User: Which surface of Leptopilina protein C10 does this 94-residue helical minibinder cover?

Target: MTTFSCTPESAKAILTDVLAALNAPENIQKMSVAKENSGNEMLKMMQFVFPIVTQIQMEVLRKYGFPEGREGTVQFAQLIRTLEREDSEILRLHNQVRQHFLPHIPVDTSAEASL

Starting binder: SSVEELLDEMFDPLEEIVASPELRAILRRIRREFRQVLREERGNPRALERFVRRSAPLMRDVFLLLLPDEERVPFLRAFRRGVRRIIRELRRQQ

Modelled complex:
């Protein structure tokens, strides 16, 4: 399977497709049940929620030629982190995807992070 | 306890390696959860070993996905060392 290379526009399209899949009603329901089973425990979120989110993302990424499984997911994350440094819309979309992986945690450790 | 000390010796460098405030906050929550389990299973090193062996791969996989490239190798090195030391001590207590 060939590595997908992409422009900022392609990255936005892929992120939009990932978000659409994550926000589909059936997937929202699966993640909601998993989040309830996890309570407020981060380790349980990693056990119950993370695999569901990762699987949904992997299924979308296959359509764009990323390698199967974890390798493709890591390649995509690396690509997006590079592009988001230069493109605020990519950063915004990526943050929305990230919220599905783990609960939102207020940033509290540096001057840039104060709210 | 000596396991609590090893936990701190693992998480201290991990929190220094990770630059992202979001990821650092997640590390702090995980650290609190590990400490809580250590208190709940005090005197039960077999149960603690099962907990660590189950939880460590989950942490590894999440952070491999979320960390920027330059942080991955240092994180994994410190993480693997810390987990091995904790499991070794828990097995010694059995």
């Amino acid at each position: 399977m060939t590595t997908f290379s992409c422009t900022p526009e392609s990255a936005k399209a892929i992120l939009t497709d990932v978000l659409a899949a994550l926000n589909a009603p059936e997937n929202i329901q699966k993640m909601s049940v998993a989040k309830e089973n996890s309570g407020n425990e981060m380790l349980k979120m990693m056990q119950f929620v993370f695999p569901i989110v990762t699987q949904i993302q992997m299924e979308v990424l296959r359509k764009y030629g990323f390698p199967e499984g974890r390798e493709g997911t890591v390649q995509f994350a690396q690509l997006i982190r590079t592009l988001e440094r230069e493109d605020s819309e990519i950063l915004r979309l990526h943050n929305q995807v990230r919220q599905h992986f783990l609960p939102h945690i207020p940033v509290d450790t540096s001057a840039e992070a104060s709210l | 306890s000596s396991v609590e000390e090893l936990l701190d010796e693992m998480f201290d460098p991990l929190e220094e390696i990770v630059a992202s405030p979001e990821l650092r906050a997640i590390l702090r929550r995980i650290r609190r959860e590990f400490r809580q389990v250590l208190r709940e299973e005090r005197g039960n090193p077999r149960a603690l070993e099962r907990f660590v062996r189950r939880s460590a791969p989950l942490m590894r996989d999440v952070f491999l996905l979320l960390l920027p490239d330059e942080e991955r190798v240092p994180f994994l090195r410190a993480f693997r060392r810390g987990v091995r030391r904790i499991i070794r001590e828990l097995r010694r207590q059995q």

Expert: Binder helices 2 and 3 cover a hydrophobic patch formed by target M42, L43, M46 and F50. The site continues over target V74, F101 and L102, with arginines R70, R81, R85 and R98 nearby. All structures and binding effects here come from computer models, not measurements.

User: The first trial is P21T/E33M/L66D. Binder P21 grazes the target's tail, E33 hydrogen-bonds to the backbone of target M42 and L43, and L66's backbone bonds to target R81. Is predicted affinity enhanced over the start?

Expert: No, it is predicted to diminish. D66 forms salt bridges with target R81 and R98, but M33 cannot make the backbone hydrogen bonds, which may outweigh that gain.

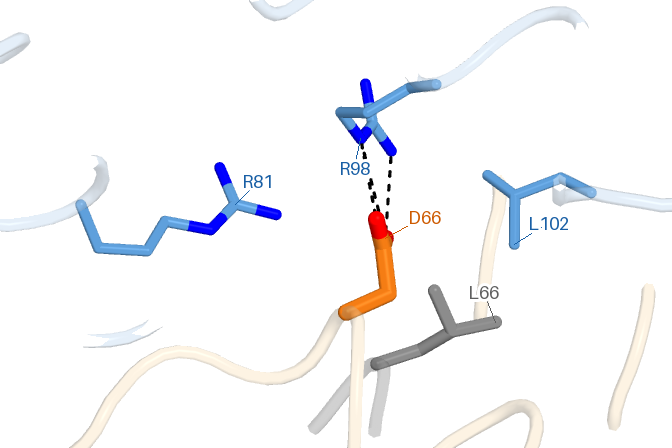
L66D beside target R81, R98 and L102, with the old side chain gray, the new one orange and target residues blue. The close-ups each come from a single predicted structure, whose polar contacts are dashed; the text goes by what most predictions agree on, which may be fewer bonds.

User: Binder D69, in helix 4, hydrogen-bonds to target Q78. Is D69P likely to gain or lose affinity?

Expert: Likely to gain, making it the current lead. P69 only brushes the target, while binder L66 now meets target R98. Contacts hardly explain this; proline may steady the start of the helix.

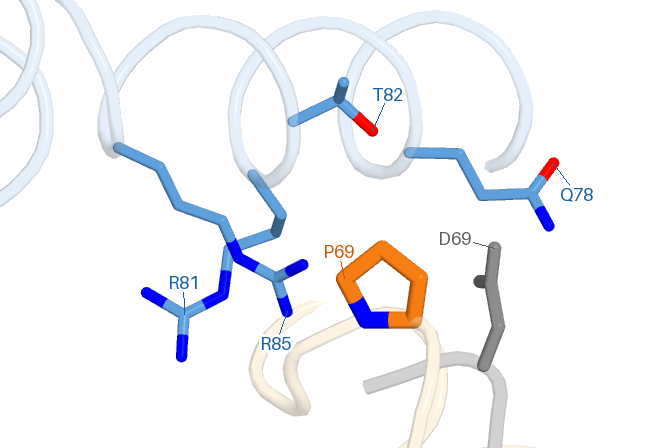
D69P near target Q78, R81, T82 and R85.

User: Binder loop residue L67 skims target R81, and E70 pairs with target R85. Which way does predicted affinity move with L67A/E70D?

Expert: Downward, in the model. A67 stays peripheral, and the shorter D70 loses the salt bridge, though neither mutation is tested alone.

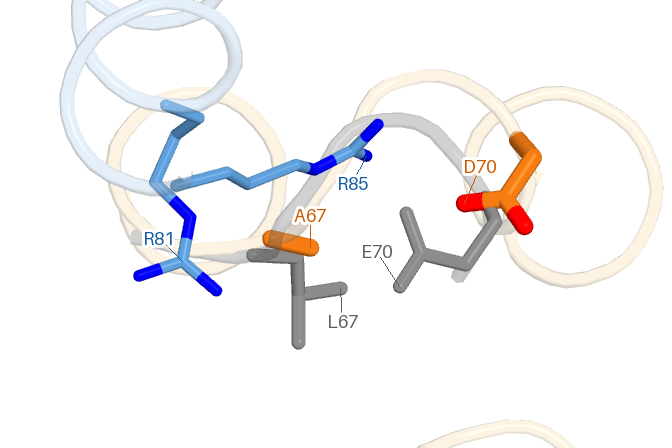
E70D and L67A near target R81 and R85.

User: P69N/E70Q replaces that lightly touching proline and the same glutamate. Is binding predicted to be lost?

Expert: No, it is computed to hold, and the current lead stays. The salt bridge goes, but N69 bonds to target Q78's backbone and rests against R81, possibly compensating.

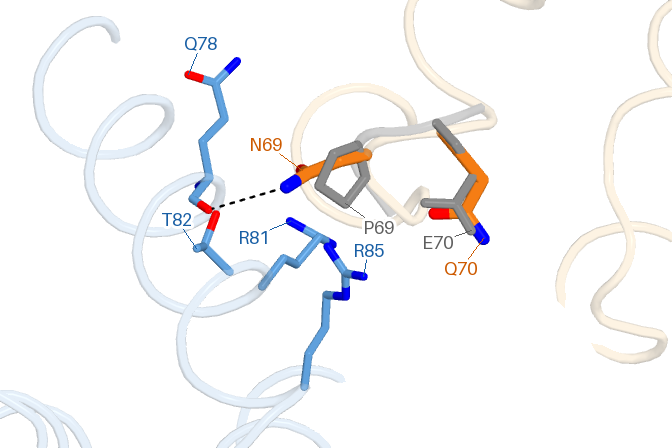
P69N and E70Q near target Q78, R81, T82 and R85.

User: Binder I26 contacts target M42, L102 and I105, L65 contacts F50, T73, V74 and F101, and L67 skims R81. Is predicted binding preserved in I26V/L65V/L67G?

Expert: Yes, essentially preserved in the prediction, and set aside. V26 keeps its partners, V65 retains target T73 and F101, and G67 remains marginal. These positions seem to tolerate trimming.

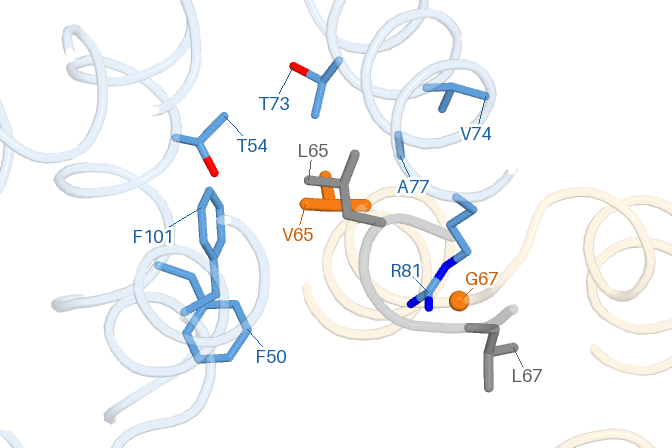
L65V and L67G with target F50, T54, T73, V74, A77, R81 and F101.

User: Binder R29 leans on target M42, E33 holds the target backbone, and L67 sits at the rim. Does R29E/E33M/L67K outperform the current lead in modelled binding?

Expert: No, it is predicted to underperform badly. The model cannot place this binder reliably, so there are no contacts to interpret. Losing E33's hydrogen bonds is one possible cause.

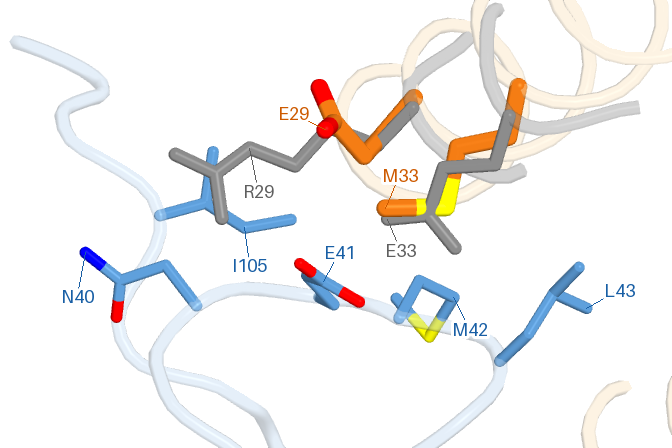
E33M and R29E near target N40, E41, M42, L43 and I105.

User: In binder helix 3, F63 just reaches target M46, and L64 just reaches R70. Does F63H/L64W enhance predicted affinity?

Expert: No, it is predicted to fall sharply. W64 meets target V74, H63 makes no lasting contact, and binder L65 leaves target F50. The added bulk, or a polar group weakening the binder's core, could shift the helix.

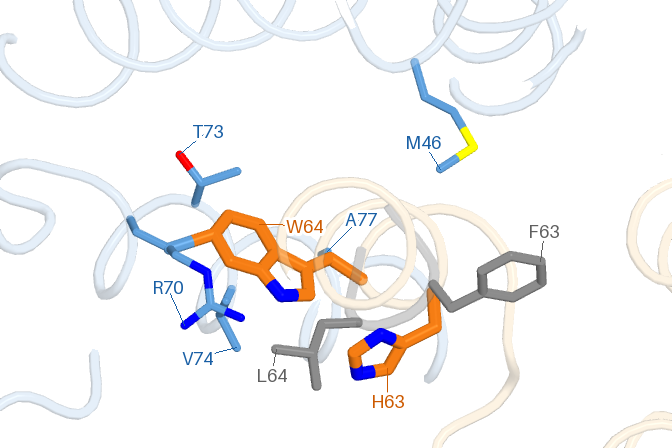
L64W and F63H near target M46, R70, T73, V74 and A77.

User: Binder E33 lies against target E41, M42 and L43, bonding to the backbone of the last two. Is E33T likely to gain or lose affinity?

Expert: Likely to lose. T33 only grazes target E41 and L43. This single mutation isolates the position: threonine is probably too short to reach the backbone NH groups at the start of that target helix.

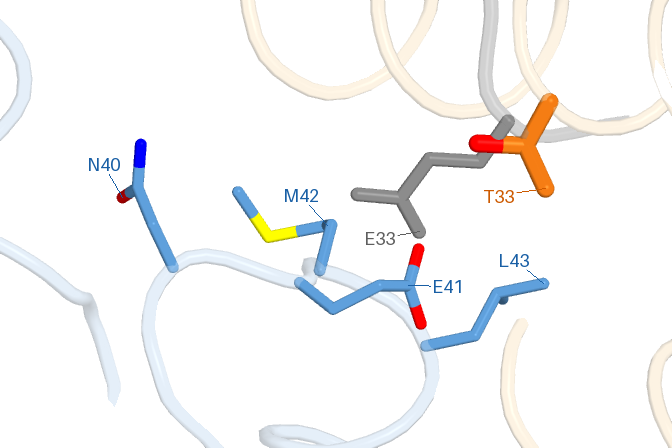
E33T beside target N40, E41, M42 and L43.

User: Binder R72 rests against target Q78. Where does R72F move predicted affinity?

Expert: Nowhere; it stays put in the model, as does the current lead. F72 also rests on Q78, suggesting the charge matters little.

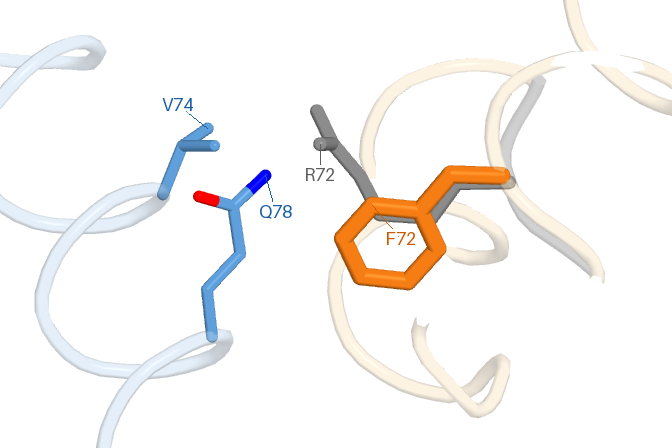
R72F near target V74 and Q78.

User: Binder loop residue S20 has no lasting contact, R29 touches target M42, and D61 touches F50 and pairs with R70. Is predicted binding lost with S20E/R29Q/D61N?

Expert: No, a gain is predicted, and this becomes the current lead. E20 forms salt bridges with target R81 and R98, Q29 brushes N40 and M42, and N61 touches R70 without the charge pair. The new bridges plausibly help, but the three mutations share the credit.

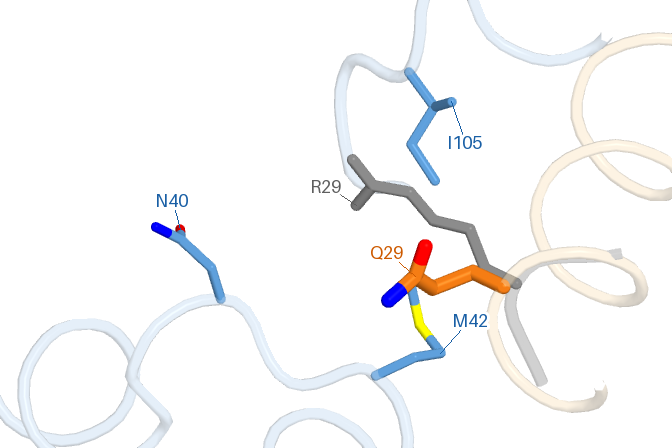
R29Q near target N40, M42 and I105.

User: Binder V3, in helix 1, is away from the interface. Is predicted binding preserved in V3P?

Expert: Yes, essentially preserved in the model, and not carried forward. P3 makes no steady contact either, which probably explains the indifference.

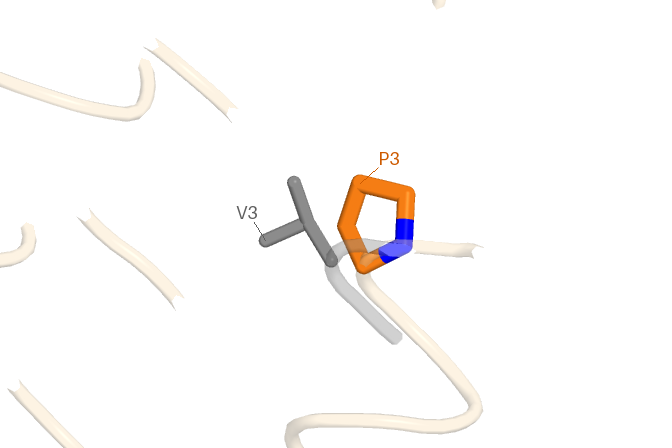
V3P, with no target residue close enough to draw.

User: Binder I30 sits on target M42, L43 and M46, L58 on Q47, and L64 loosely near R70, V74 and Q78. Does I30W/L58N/L64Y outperform the current lead in modelled binding?

Expert: No, it is predicted to do far worse. N58 meets target M46 and Y64 meets V74, but W30 keeps only L43, which binder F34 no longer touches. Tryptophan may be too large for this patch.

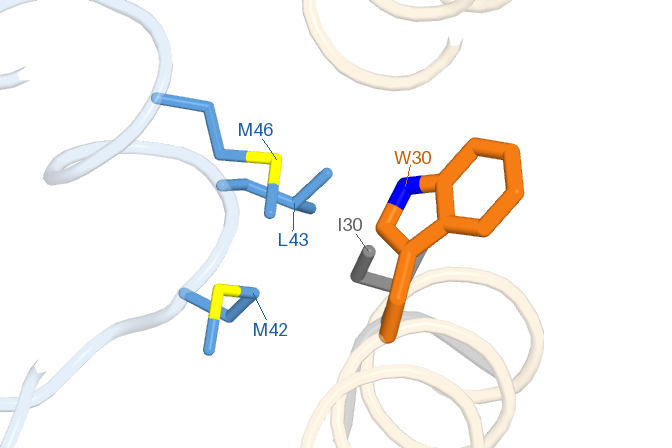
I30W against target M42, L43 and M46.

User: Binder A25 touches target I105, while L66 contacts F101 and L102 and bonds through its backbone to R81. Does A25P/L66M enhance predicted affinity?

Expert: No, predicted affinity is comparable, so the current lead stands. P25 keeps its contact, and M66 adds target R98, but binder I30 slips off target L43. The changes may cancel.

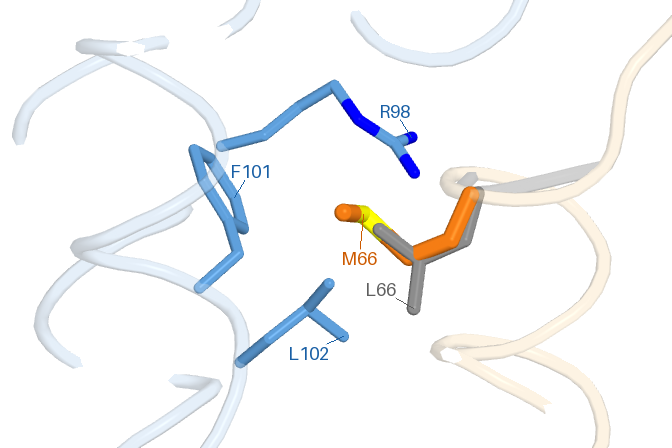
L66M beside target R98, F101 and L102.

User: I30V/L64E alters the binder isoleucine on the hydrophobic patch and the leucine loosely near target R70. Is it likely to gain or lose affinity?

Expert: Likely to gain, giving a new current lead. V30 keeps target M42, L43 and M46, while E64 forms a salt bridge with R70 and lies against V74. Charge pairing is an appealing explanation, though valine may contribute.

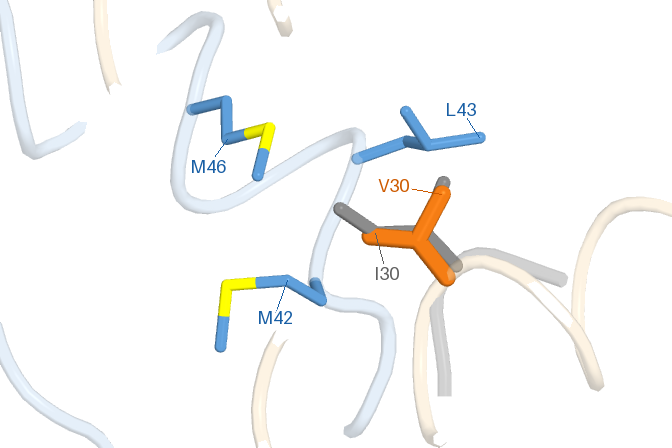
I30V against target M42, L43 and M46.

User: Binder E20 pairs with target R81 and R98, L58 touches M46 and Q47, and E64 pairs with R70. Which way does predicted affinity move with E20T/L58A/E64H?

Expert: Downward, by prediction. A58 keeps its partners, but T20 disengages and H64 merely rests against target R70. The missing salt bridges are the likeliest cause.

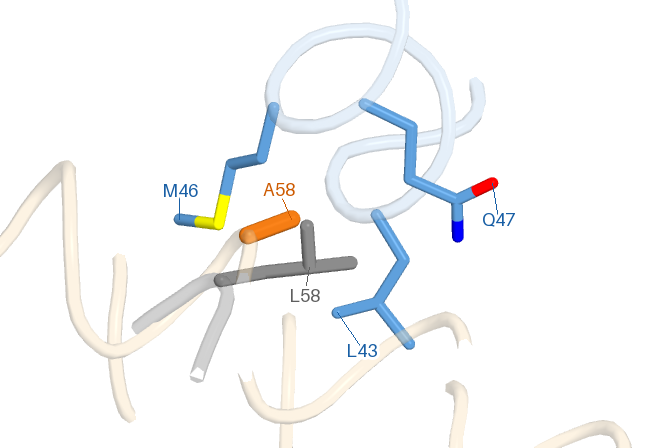
L58A near target L43, M46 and Q47.

User: Binder E33 holds the backbone of target M42 and L43, L58 touches M46 and Q47, and R72 grazes Q78. Is predicted binding lost with E33D/L58I/R72Q?

Expert: Yes, computed binding declines. Yet D33 keeps the backbone bonds, I58 keeps its partners, and Q72 bonds to target Q78. The contacts give no clear cause, though the shorter aspartate no longer lies against target E41 and M42.

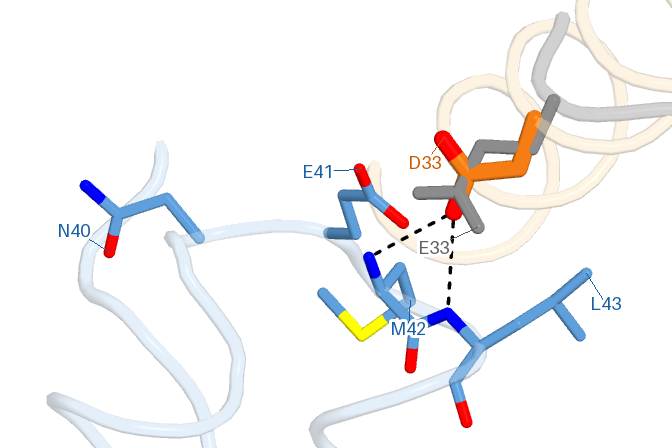
E33D beside target N40, E41, M42 and L43.

User: Binder E20 bridges target R81 and R98, L23 skims R81 and L102, and L67's backbone bonds to Q78. Is predicted binding preserved in E20Y/L23Q/L67F?

Expert: No, it is predicted to be greatly reduced. Y20 touches target R81 and bonds to E84, Q23 stays marginal, and F67 meets R98 and L102. These contacts apparently cannot replace the salt bridges, and Q23 might also loosen the fold.

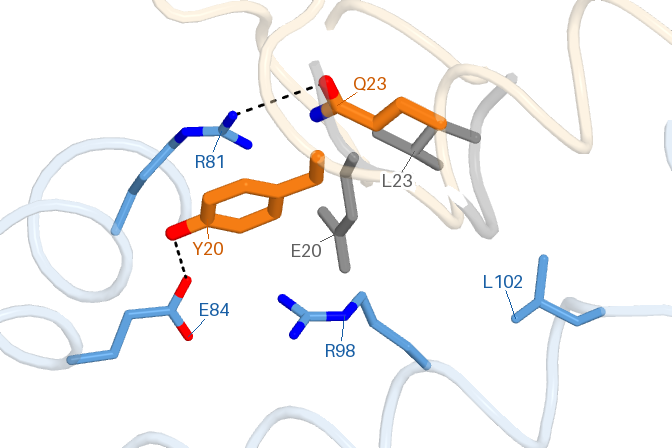
E20Y and L23Q near target R81, E84, R98 and L102.

User: Binder Q29 touches target M42, L65 touches T73 and V74, and P69 touches Q78. Does Q29M/L65Y/P69L outperform the current lead in modelled binding?

Expert: No, they are predicted to perform alike, and the current lead stays. M29 adds target P103, L69's backbone bonds to Q78, and Y65 spreads over F50, T54, T73 and A77, bonding to Q57. There seems to be room here, but filling it brings no net benefit in this combination.

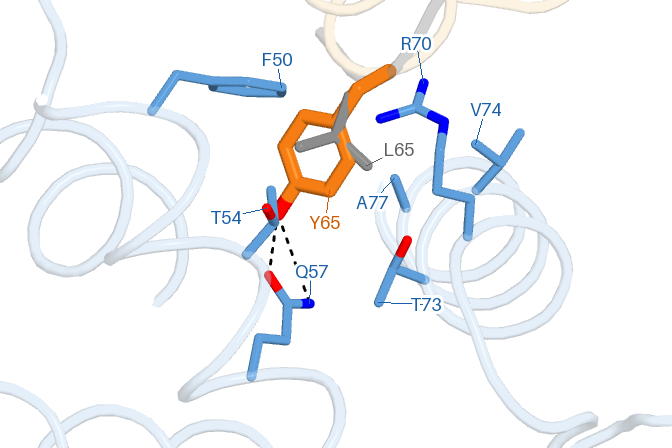
L65Y among target F50, T54, Q57, R70, T73, V74 and A77.

User: Binder V30 sits on target M42, L43 and M46, with E33 holding the adjacent backbone. Does V30F/E33D enhance predicted affinity?

Expert: No, the predicted drop is large. F30 loses target M46, D33 loses the backbone bonds, and binder F34 leaves target L43. The ring may push the helix beyond aspartate's reach.

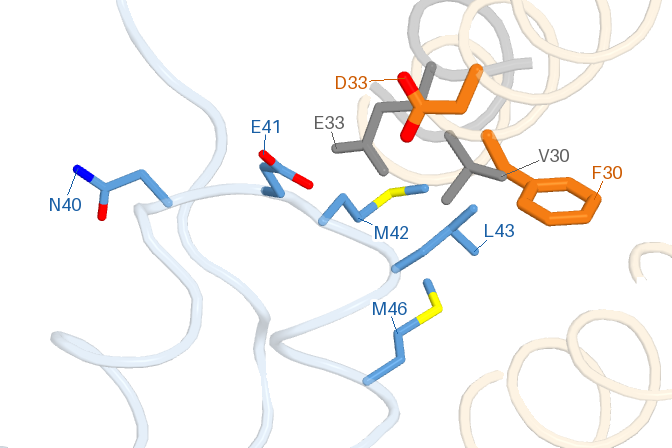
V30F and E33D near target N40, E41, M42, L43 and M46.

User: Which design is best overall, and what does this target want?

Expert: The design carrying S20E/R29Q/I30V/D61N/L64E/D69P, predicted to bind far better than the start, with a confidently modelled interface.

Final binder: SSVEELLDEMFDPLEEIVAEPELRAILRQVRREFRQVLREERGNPRALERFVRRSAPLMRNVFELLLPPEERVPFLRAFRRGVRRIIRELRRQQ

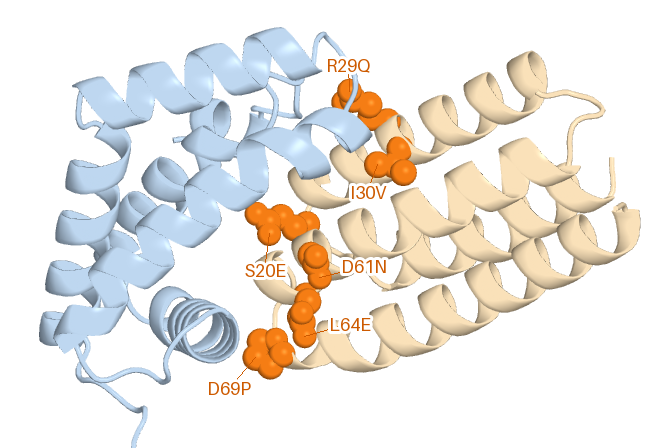
The final complex, with the target pale blue, the binder pale orange and side chains that differ from the start as orange spheres.

The predictions favor a compact hydrophobic center. Binder I26, V30, F34, F51, L58 and V62 cover target M42, L43, M46 and F50, with valine or isoleucine suiting position 30. Beside them, binder position 33 needs glutamate to hold the backbone of target M42 and L43; every variant replacing it fares worse.

At the rim, the predictions favor glutamate at binder 20 for target R81 and R98 and at 64 for R70, though each arrives with other mutations. Binder E70 adds a seemingly replaceable bridge to target R85. Proline beats aspartate at binder 69, while 65 and 72 accept varied side chains.

They argue against shortening binder E33, removing the charge at 20 or 64, and placing large aromatics at 30 or 64, although those rings are only seen in combinations.